Interviewer: How does a small helical binder grip a site made largely of strands, where greasy side chains, charges and polar backbone lie side by side? The target is a DUF4283 domain-containing protein from Magnoliopsida.

Its sequence is: MAMEIVRNERAGAEVVYGAEACYQHSVDLLQELGFPKGVLPLKDLEECGRVRETGFIWMKLKVPYEHLFKEIGSRVSYGTEFTAYVERLKMKKMTGVKSKQLMVWVPITEMSMDEPESSKIHFKSSFGMGRSFPVSAFQNGE

The starting minibinder, 77 residues long, is: NKILNDFISNVRNALREFRINSRRIARRYRRAVRRGSRRGARRAARKMRQLTRILISDLIYDIREYIKGLIEEARSQ

A model of the two together, with the target as the first chain:
Amino acid sequence: MAMEIVRNERAGAEVVYGAEACYQHSVDLLQELGFPKGVLPLKDLEECGRVRETGFIWMKLKVPYEHLFKEIGSRVSYGTEFTAYVERLKMKKMTGVKSKQLMVWVPITEMSMDEPESSKIHFKSSFGMGRSFPVSAFQNGE
Amino acid sequence: NKILNDFISNVRNALREFRINSRRIARRYRRAVRRGSRRGARRAARKMRQLTRILISDLIYDIREYIKGLIEEARSQ
């Protein structure tokens, strides 16, 4: 019972399948949370889920994917599954995302904004070190 | 000057977070040495090297943003 409850964090989820439905789901989710749509530039999503009671989400990719955020010079890698706990202006306990920093891939575990129209997005690594970037770096969802 | 103040603030924050995390890693290193755990000591040393690379990466980005700000300010005048 306790193990099943812990392993069942996807219970009660709204689930969508297919690349176009998942793309629209992710855009709608980011807009609802107050993030620019380009902050998660995931492509070819197969499955997305959201548990509204807990804020747990997941997004499954067919293959691992790397993206270059050109404006900030950051290379980011995504595994085949992204998960997080979300709330307005914040994602925490993020998994499946790493940033390349001087030849080292560093897991990124949290992102947040102070206000809905903030000019900055804050990110935290698994080491607890945070860094902020301008929202303009993430406005293009391509 | 806002461009300079933003730069100083970003550098201060990076150094503050580095100090906090480096102290945490140093404690783990000392504990591993006391216990004779070579594996634990090597892990702590590796994490310190990774933390240092993150700091340097953060500072390089801050310097680039400062320089970009000065160039853009000069172009608008």

Designer: It has to repay the cost of displacing water from that mixed surface. Every structure and binding effect I describe is computed, not measured. Each mutant is compared with the template, the best design so far.

Interviewer: Does changing the binder's arginine 53 to isoleucine weaken predicted binding?

Designer: No, predicted binding is far stronger, and this becomes the template. The starting design has no reliable placement, whereas Ile53, on helix 2, rests against the target's Leu102, Met103 and Val104. That greasy patch probably suits a hydrocarbon better than a charge.

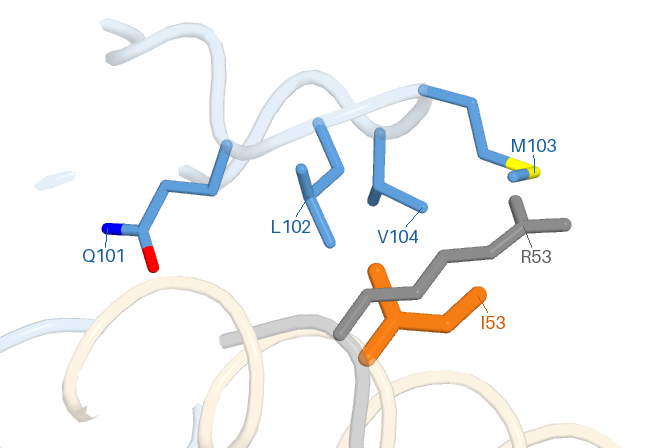
Arginine 53 to isoleucine, with the old side chain gray, the new one orange, and target Gln101, Leu102, Met103 and Val104 blue. In every panel, a dashed line is a polar contact in that particular model; a bond that most other predictions lack is treated as absent in the text.

Interviewer: Is glutamate 17 to tyrosine something I'd regret ordering?

Designer: Probably; modelled binding gets much worse. Glu17, on helix 1, lies against target Met129 and hydrogen-bonds to the backbone of Gly130. With tyrosine, no dependable arrangement emerges, perhaps because the ring cannot reproduce that bond.

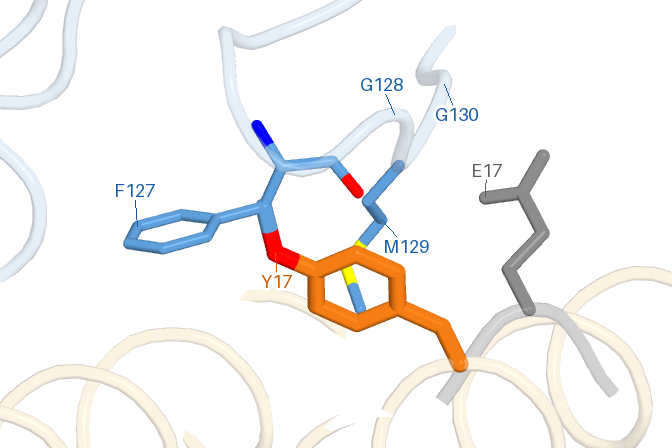
Glutamate 17 to tyrosine, beside target Phe127, Met129 and Gly130.

Interviewer: Could aspartate 58 to arginine weaken the interaction?

Designer: Yes, it is predicted to weaken it greatly. Asp58, on helix 2, forms a salt bridge with target Arg131. The mutant cannot be placed with confidence, plausibly because positive charges would now face each other.

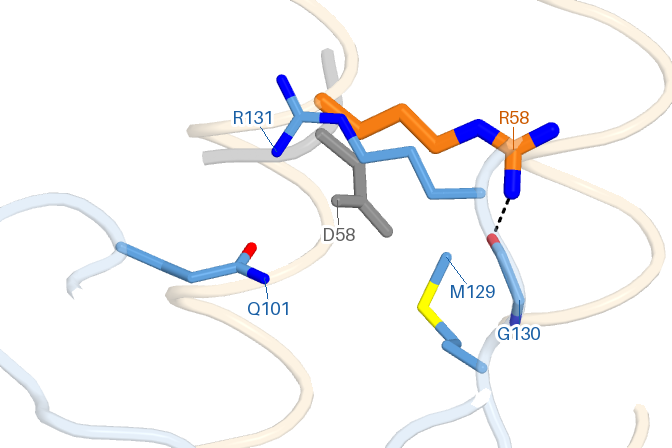
Aspartate 58 to arginine, beside target Met129, Gly130 and Arg131.

Interviewer: Comment on whether alanine 14 to arginine favours or disfavours binding.

Designer: It disfavours predicted binding. Ala14, on helix 1, only grazes target Met129. Arginine reaches the target's Gly130 backbone, but binder Glu17 loses its bond there and its Met129 contact. The newcomer seems to displace a useful neighbour.

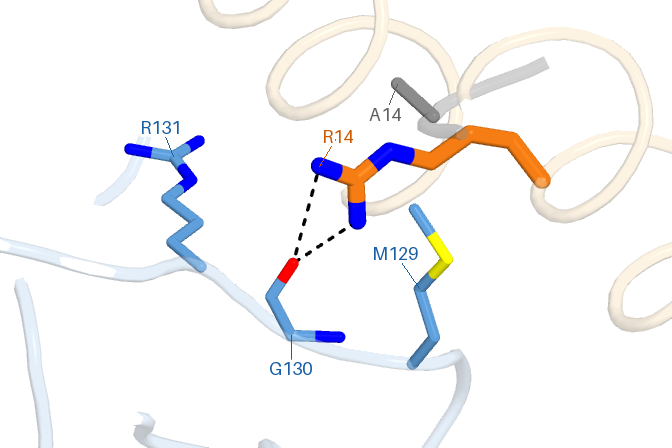
Alanine 14 to arginine, near target Met129, Gly130 and Arg131.

Interviewer: Can a mutant with leucine 55 to phenylalanine, aspartate 58 to asparagine, tyrosine 61 to leucine and lysine 68 to tyrosine out-bind the template?

Designer: No, it is computed to fall far short. Along helix 2, Phe55 and Leu61 keep the same partners, while Tyr68 loses a faint contact with target Glu71. Asn58 trades the salt bridge to target Arg131 for a bond to Gly130's backbone, though binder Glu65 picks up a bridge instead. No single substitution can be blamed.

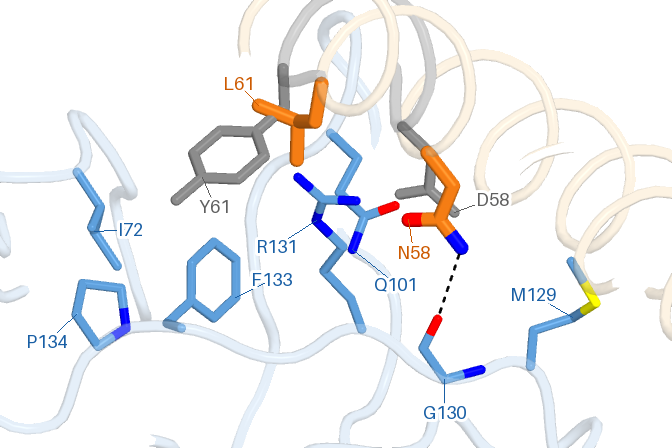
Tyrosine 61 to leucine and aspartate 58 to asparagine, with target Gly130, Arg131 and Phe133.

Interviewer: Does glutamate 17 to asparagine make a weaker binder?

Designer: Yes, much weaker in the prediction. Asn17 still meets target Met129 but loses the Gly130 backbone bond. A shorter, neutral side chain is probably a poor stand-in for glutamate's carboxylate.

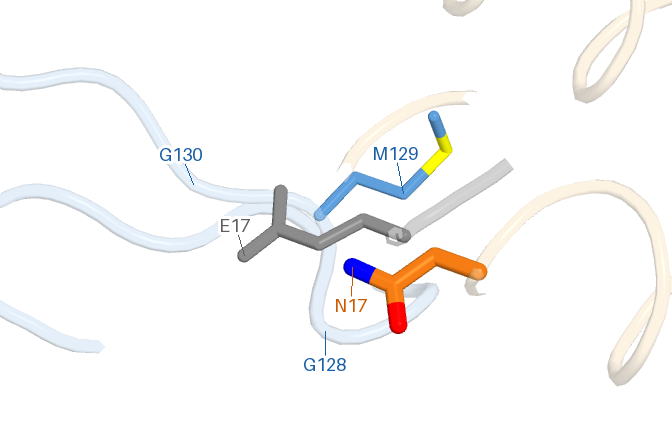
Glutamate 17 to asparagine, beside target Gly128, Met129 and Gly130.

Interviewer: Would I regret ordering serine 57 to glutamine?

Designer: Probably; expected binding drops sharply. Ser57, on helix 2, nestles against target Gln101 and Leu102, and its own backbone bonds to Arg131. Glutamine leaves the binder without a convincing placement, suggesting there is little room here.

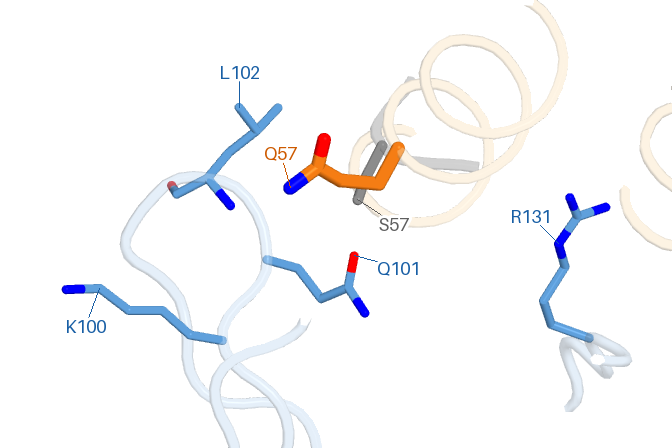
Serine 57 to glutamine, with target Gln101, Leu102 and Arg131.

Interviewer: Could asparagine 13 to histidine, alanine 14 to serine, glutamine 50 to lysine and aspartate 58 to tryptophan together weaken the interaction?

Designer: Unlikely; they are predicted to strengthen it, and all four enter the template. Asn13, on helix 1, has no lasting partner, but His13 bonds to the target's Gly130 backbone and leans on Arg131. Trp58 gives up the salt bridge and spreads across target Met129, Gly130 and Arg131. Ser14 stays marginal, and Lys50 touches target Phe127 as glutamine does. This mutant alone cannot divide the credit.

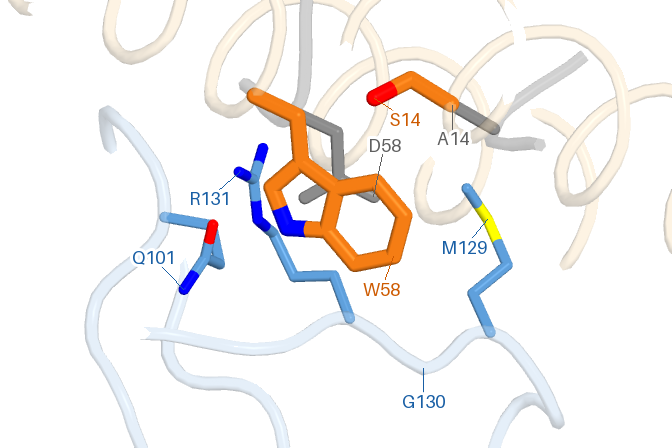
Aspartate 58 to tryptophan and alanine 14 to serine, with target Met129, Gly130 and Arg131.

Interviewer: Does histidine 13 to arginine favour or disfavour binding?

Designer: It strongly disfavours modelled binding. Arg13 bonds to target His122 and leaves Gly130 and Arg131, while binder Glu17 slips off target Met129. The compact ring apparently fits this strand better.

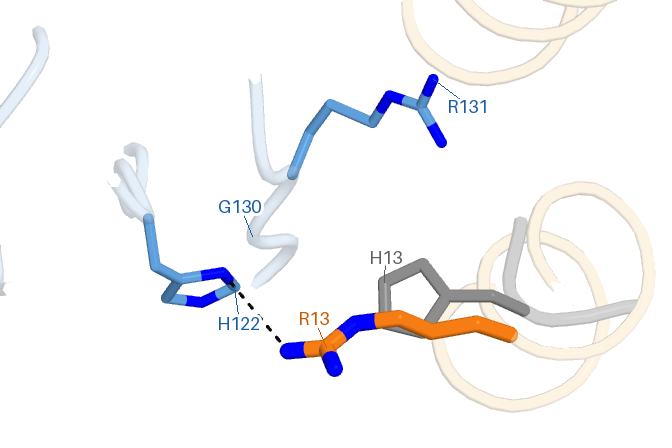
Histidine 13 to arginine, with target His122, Gly130 and Arg131.

Interviewer: Can the reversal, tryptophan 58 to aspartate, out-bind the template?

Designer: No, it falls short in the prediction. The salt bridge to target Arg131 returns, but the cover over Met129 and Gly130 goes, as does binder His13's hydrogen bond. This isolates a contribution from tryptophan, whose broad face seems worth more than the charge pair.

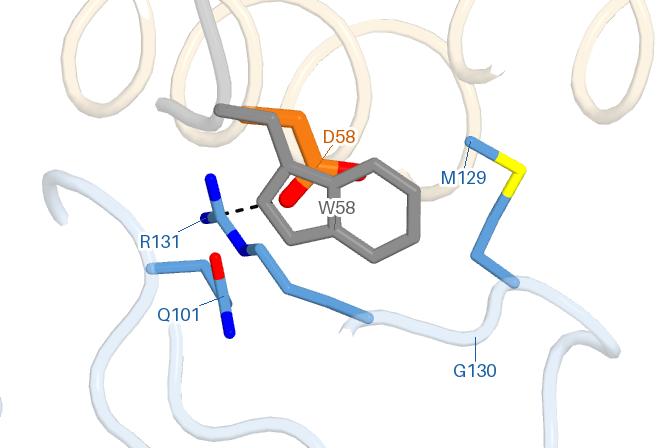
Tryptophan 58 to aspartate, beside target Met129, Gly130 and Arg131.

Interviewer: Does arginine 30 to glutamate make a weaker binder?

Designer: No, computed binding is about the same, and the template keeps arginine. Neither residue at this helix 1 position holds a contact with the target, which probably explains why reversing the charge is tolerated.

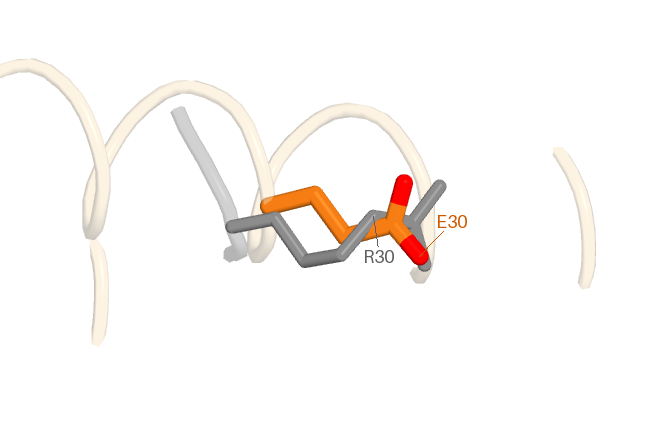
Arginine 30 to glutamate, with no target residue near enough to draw.

Interviewer: Would I regret combining glutamate 17 to aspartate, asparagine 21 to leucine, isoleucine 54 to valine and leucine 55 to glutamine?

Designer: Probably; predicted binding is far worse. Asp17 merely brushes target Gly130, and neither it nor binder His13 bonds there now. Val54 exchanges target Val106 for Phe127, Leu21 keeps asparagine's partners, and Gln55 settles against target Met129. Shortening residue 17 is a plausible cause, but it isn't isolated.

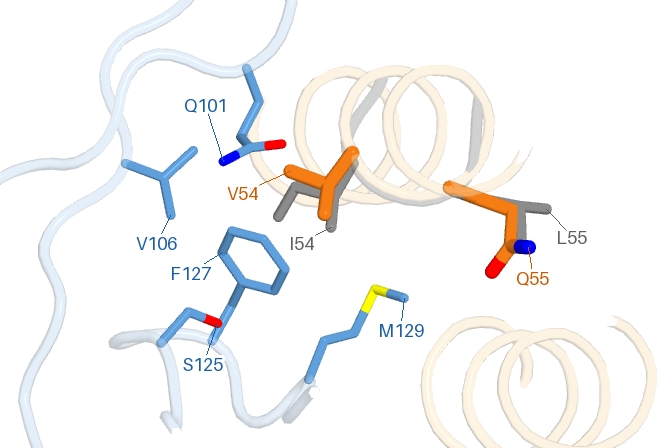
Isoleucine 54 to valine and leucine 55 to glutamine, with target Val106, Phe127 and Met129.

Interviewer: Could lysine 50 to isoleucine weaken the interaction?

Designer: Unlikely; it is expected to strengthen it, and Ile50 joins the template. Both residues sit against target Phe127 from helix 2, so the contacts alone don't explain the gain. An uncharged, branched side chain may suit that ring better.

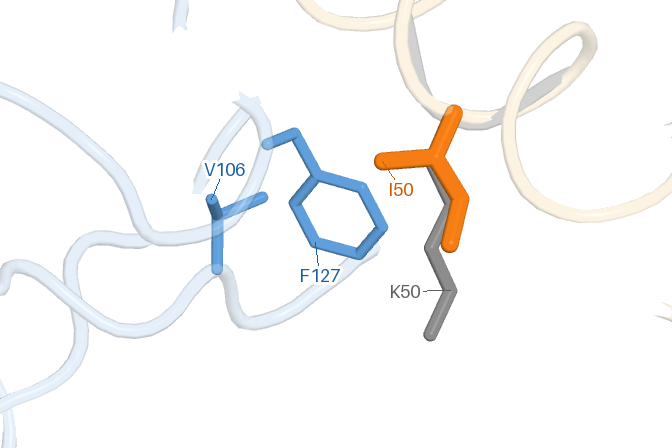
Lysine 50 to isoleucine, beside target Val106 and Phe127.

Interviewer: Comment on isoleucine 53 to asparagine, isoleucine 54 to methionine, tyrosine 61 to glutamate and glutamate 65 to lysine, taken together.

Designer: They disfavour predicted binding. Tyr61 lies against target Ile72, Arg131 and Phe133, whereas Glu61 only skims Ile72 and Gly73. Asn53 bonds to the target's Met103 backbone but puts a polar group on a greasy patch. Met54 keeps the same partners, and Lys65 has no steady one. Lost hydrophobic cover may matter, but the blame can't be assigned.

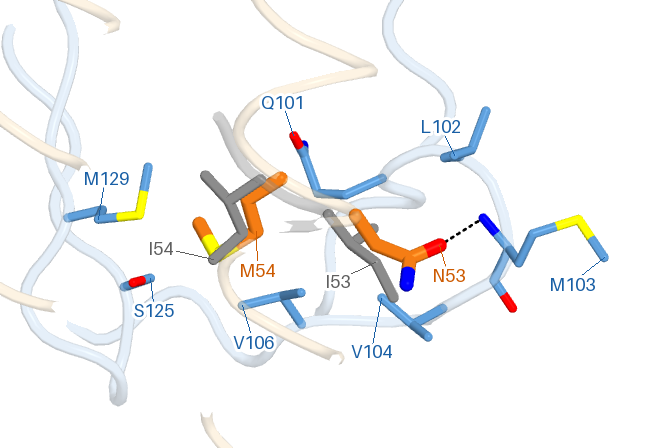
Isoleucine 54 to methionine and isoleucine 53 to asparagine, with target Leu102, Met103, Val104 and Val106.

Interviewer: Can isoleucine 50 to tryptophan, isoleucine 53 to phenylalanine, tryptophan 58 to asparagine and aspartate 62 to tyrosine jointly out-bind the template?

Designer: No, modelled binding falls far short. Trp50 and Phe53 still find hydrophobic partners. Asn58 makes hydrogen bonds but leaves target Met129, Tyr62 swaps a salt bridge with target Arg131 for packing and a bond to Ser132's backbone, and binder His13 loses its hold. The new bonds seem not to compensate, though the individual effects are unresolved.

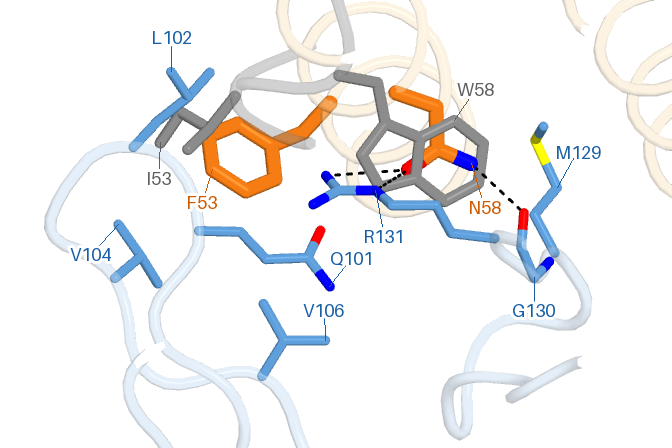
Tryptophan 58 to asparagine and isoleucine 53 to phenylalanine, with target Leu102, Val104, Met129 and Arg131.

Interviewer: With Ile50 in place, does histidine 13 to arginine make a weaker binder?

Designer: Yes, it is predicted to be weaker. Arg13 finds no stable partner, giving up histidine's contacts with target Gly130 and Arg131. Binder Ser14 gains a bond to Arg131, but binder Arg24 loses its bond to the target's Phe127 backbone.

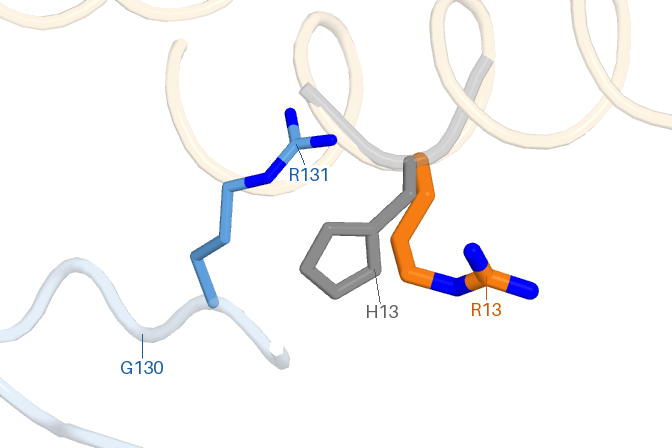
Histidine 13 to arginine, beside target Gly130 and Arg131.

Interviewer: Is glutamate 17 to methionine an order I'd regret?

Designer: Probably; computed binding gets worse. Methionine keeps the contact with target Met129 but not the Gly130 backbone bond. Length alone appears insufficient without the carboxylate.

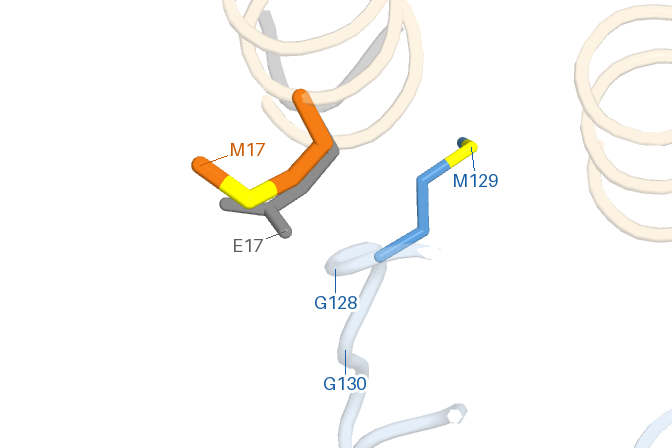
Glutamate 17 to methionine, beside target Gly128, Met129 and Gly130.

Interviewer: Could glutamate 65 to asparagine weaken the interaction?

Designer: Unlikely; it is predicted to stay similar, so the template stands. Glu65, on helix 2, hardly reaches target Glu71, and Asn65 makes no persistent contact, so there seems little to lose.

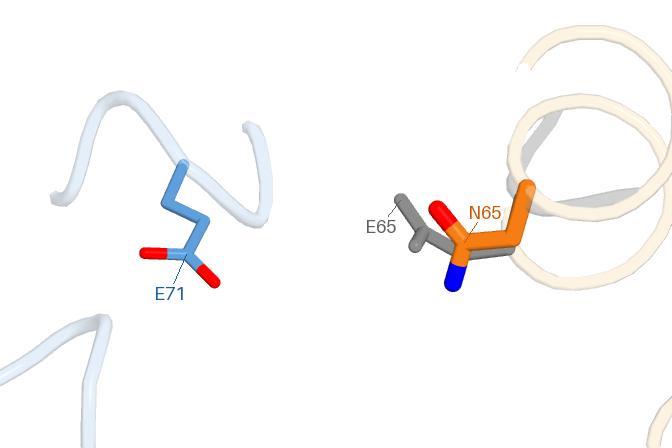
Glutamate 65 to asparagine, near target Glu71.

Interviewer: Which design comes out best overall?

Designer: The one carrying His13, Ser14, Ile50, Ile53 and Trp58. It is predicted to bind far better than the start, with a confidently modelled interface.

Its sequence is: NKILNDFISNVRHSLREFRINSRRIARRYRRAVRRGSRRGARRAARKMRILTIILISWLIYDIREYIKGLIEEARSQ

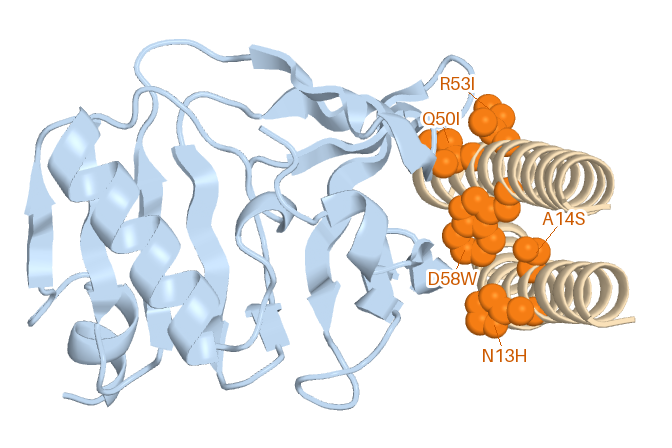
The whole final complex, target pale blue and binder pale orange, with side chains that differ from the start as orange spheres.

Interviewer: So what does this target want from a binder?

Designer: The predictions favour hydrophobic cover from helix 2: isoleucine at 53 against target Leu102 and Val104, isoleucine at 50 against Phe127, and tryptophan at 58 across Met129 to Arg131, with a small serine at 57. The binder's Ile54, Tyr61 and Asp62 add packing and a salt bridge, though none is tested alone. From helix 1, they favour histidine at 13 and glutamate at 17, both bonding to the target's Gly130 backbone.

They argue against arginine at binder positions 13, 14, 53 and 58, against glutamine at 57, and against replacing Glu17. Positions 30 and 65 tolerate the single substitutions tried, and look like the safer places to vary.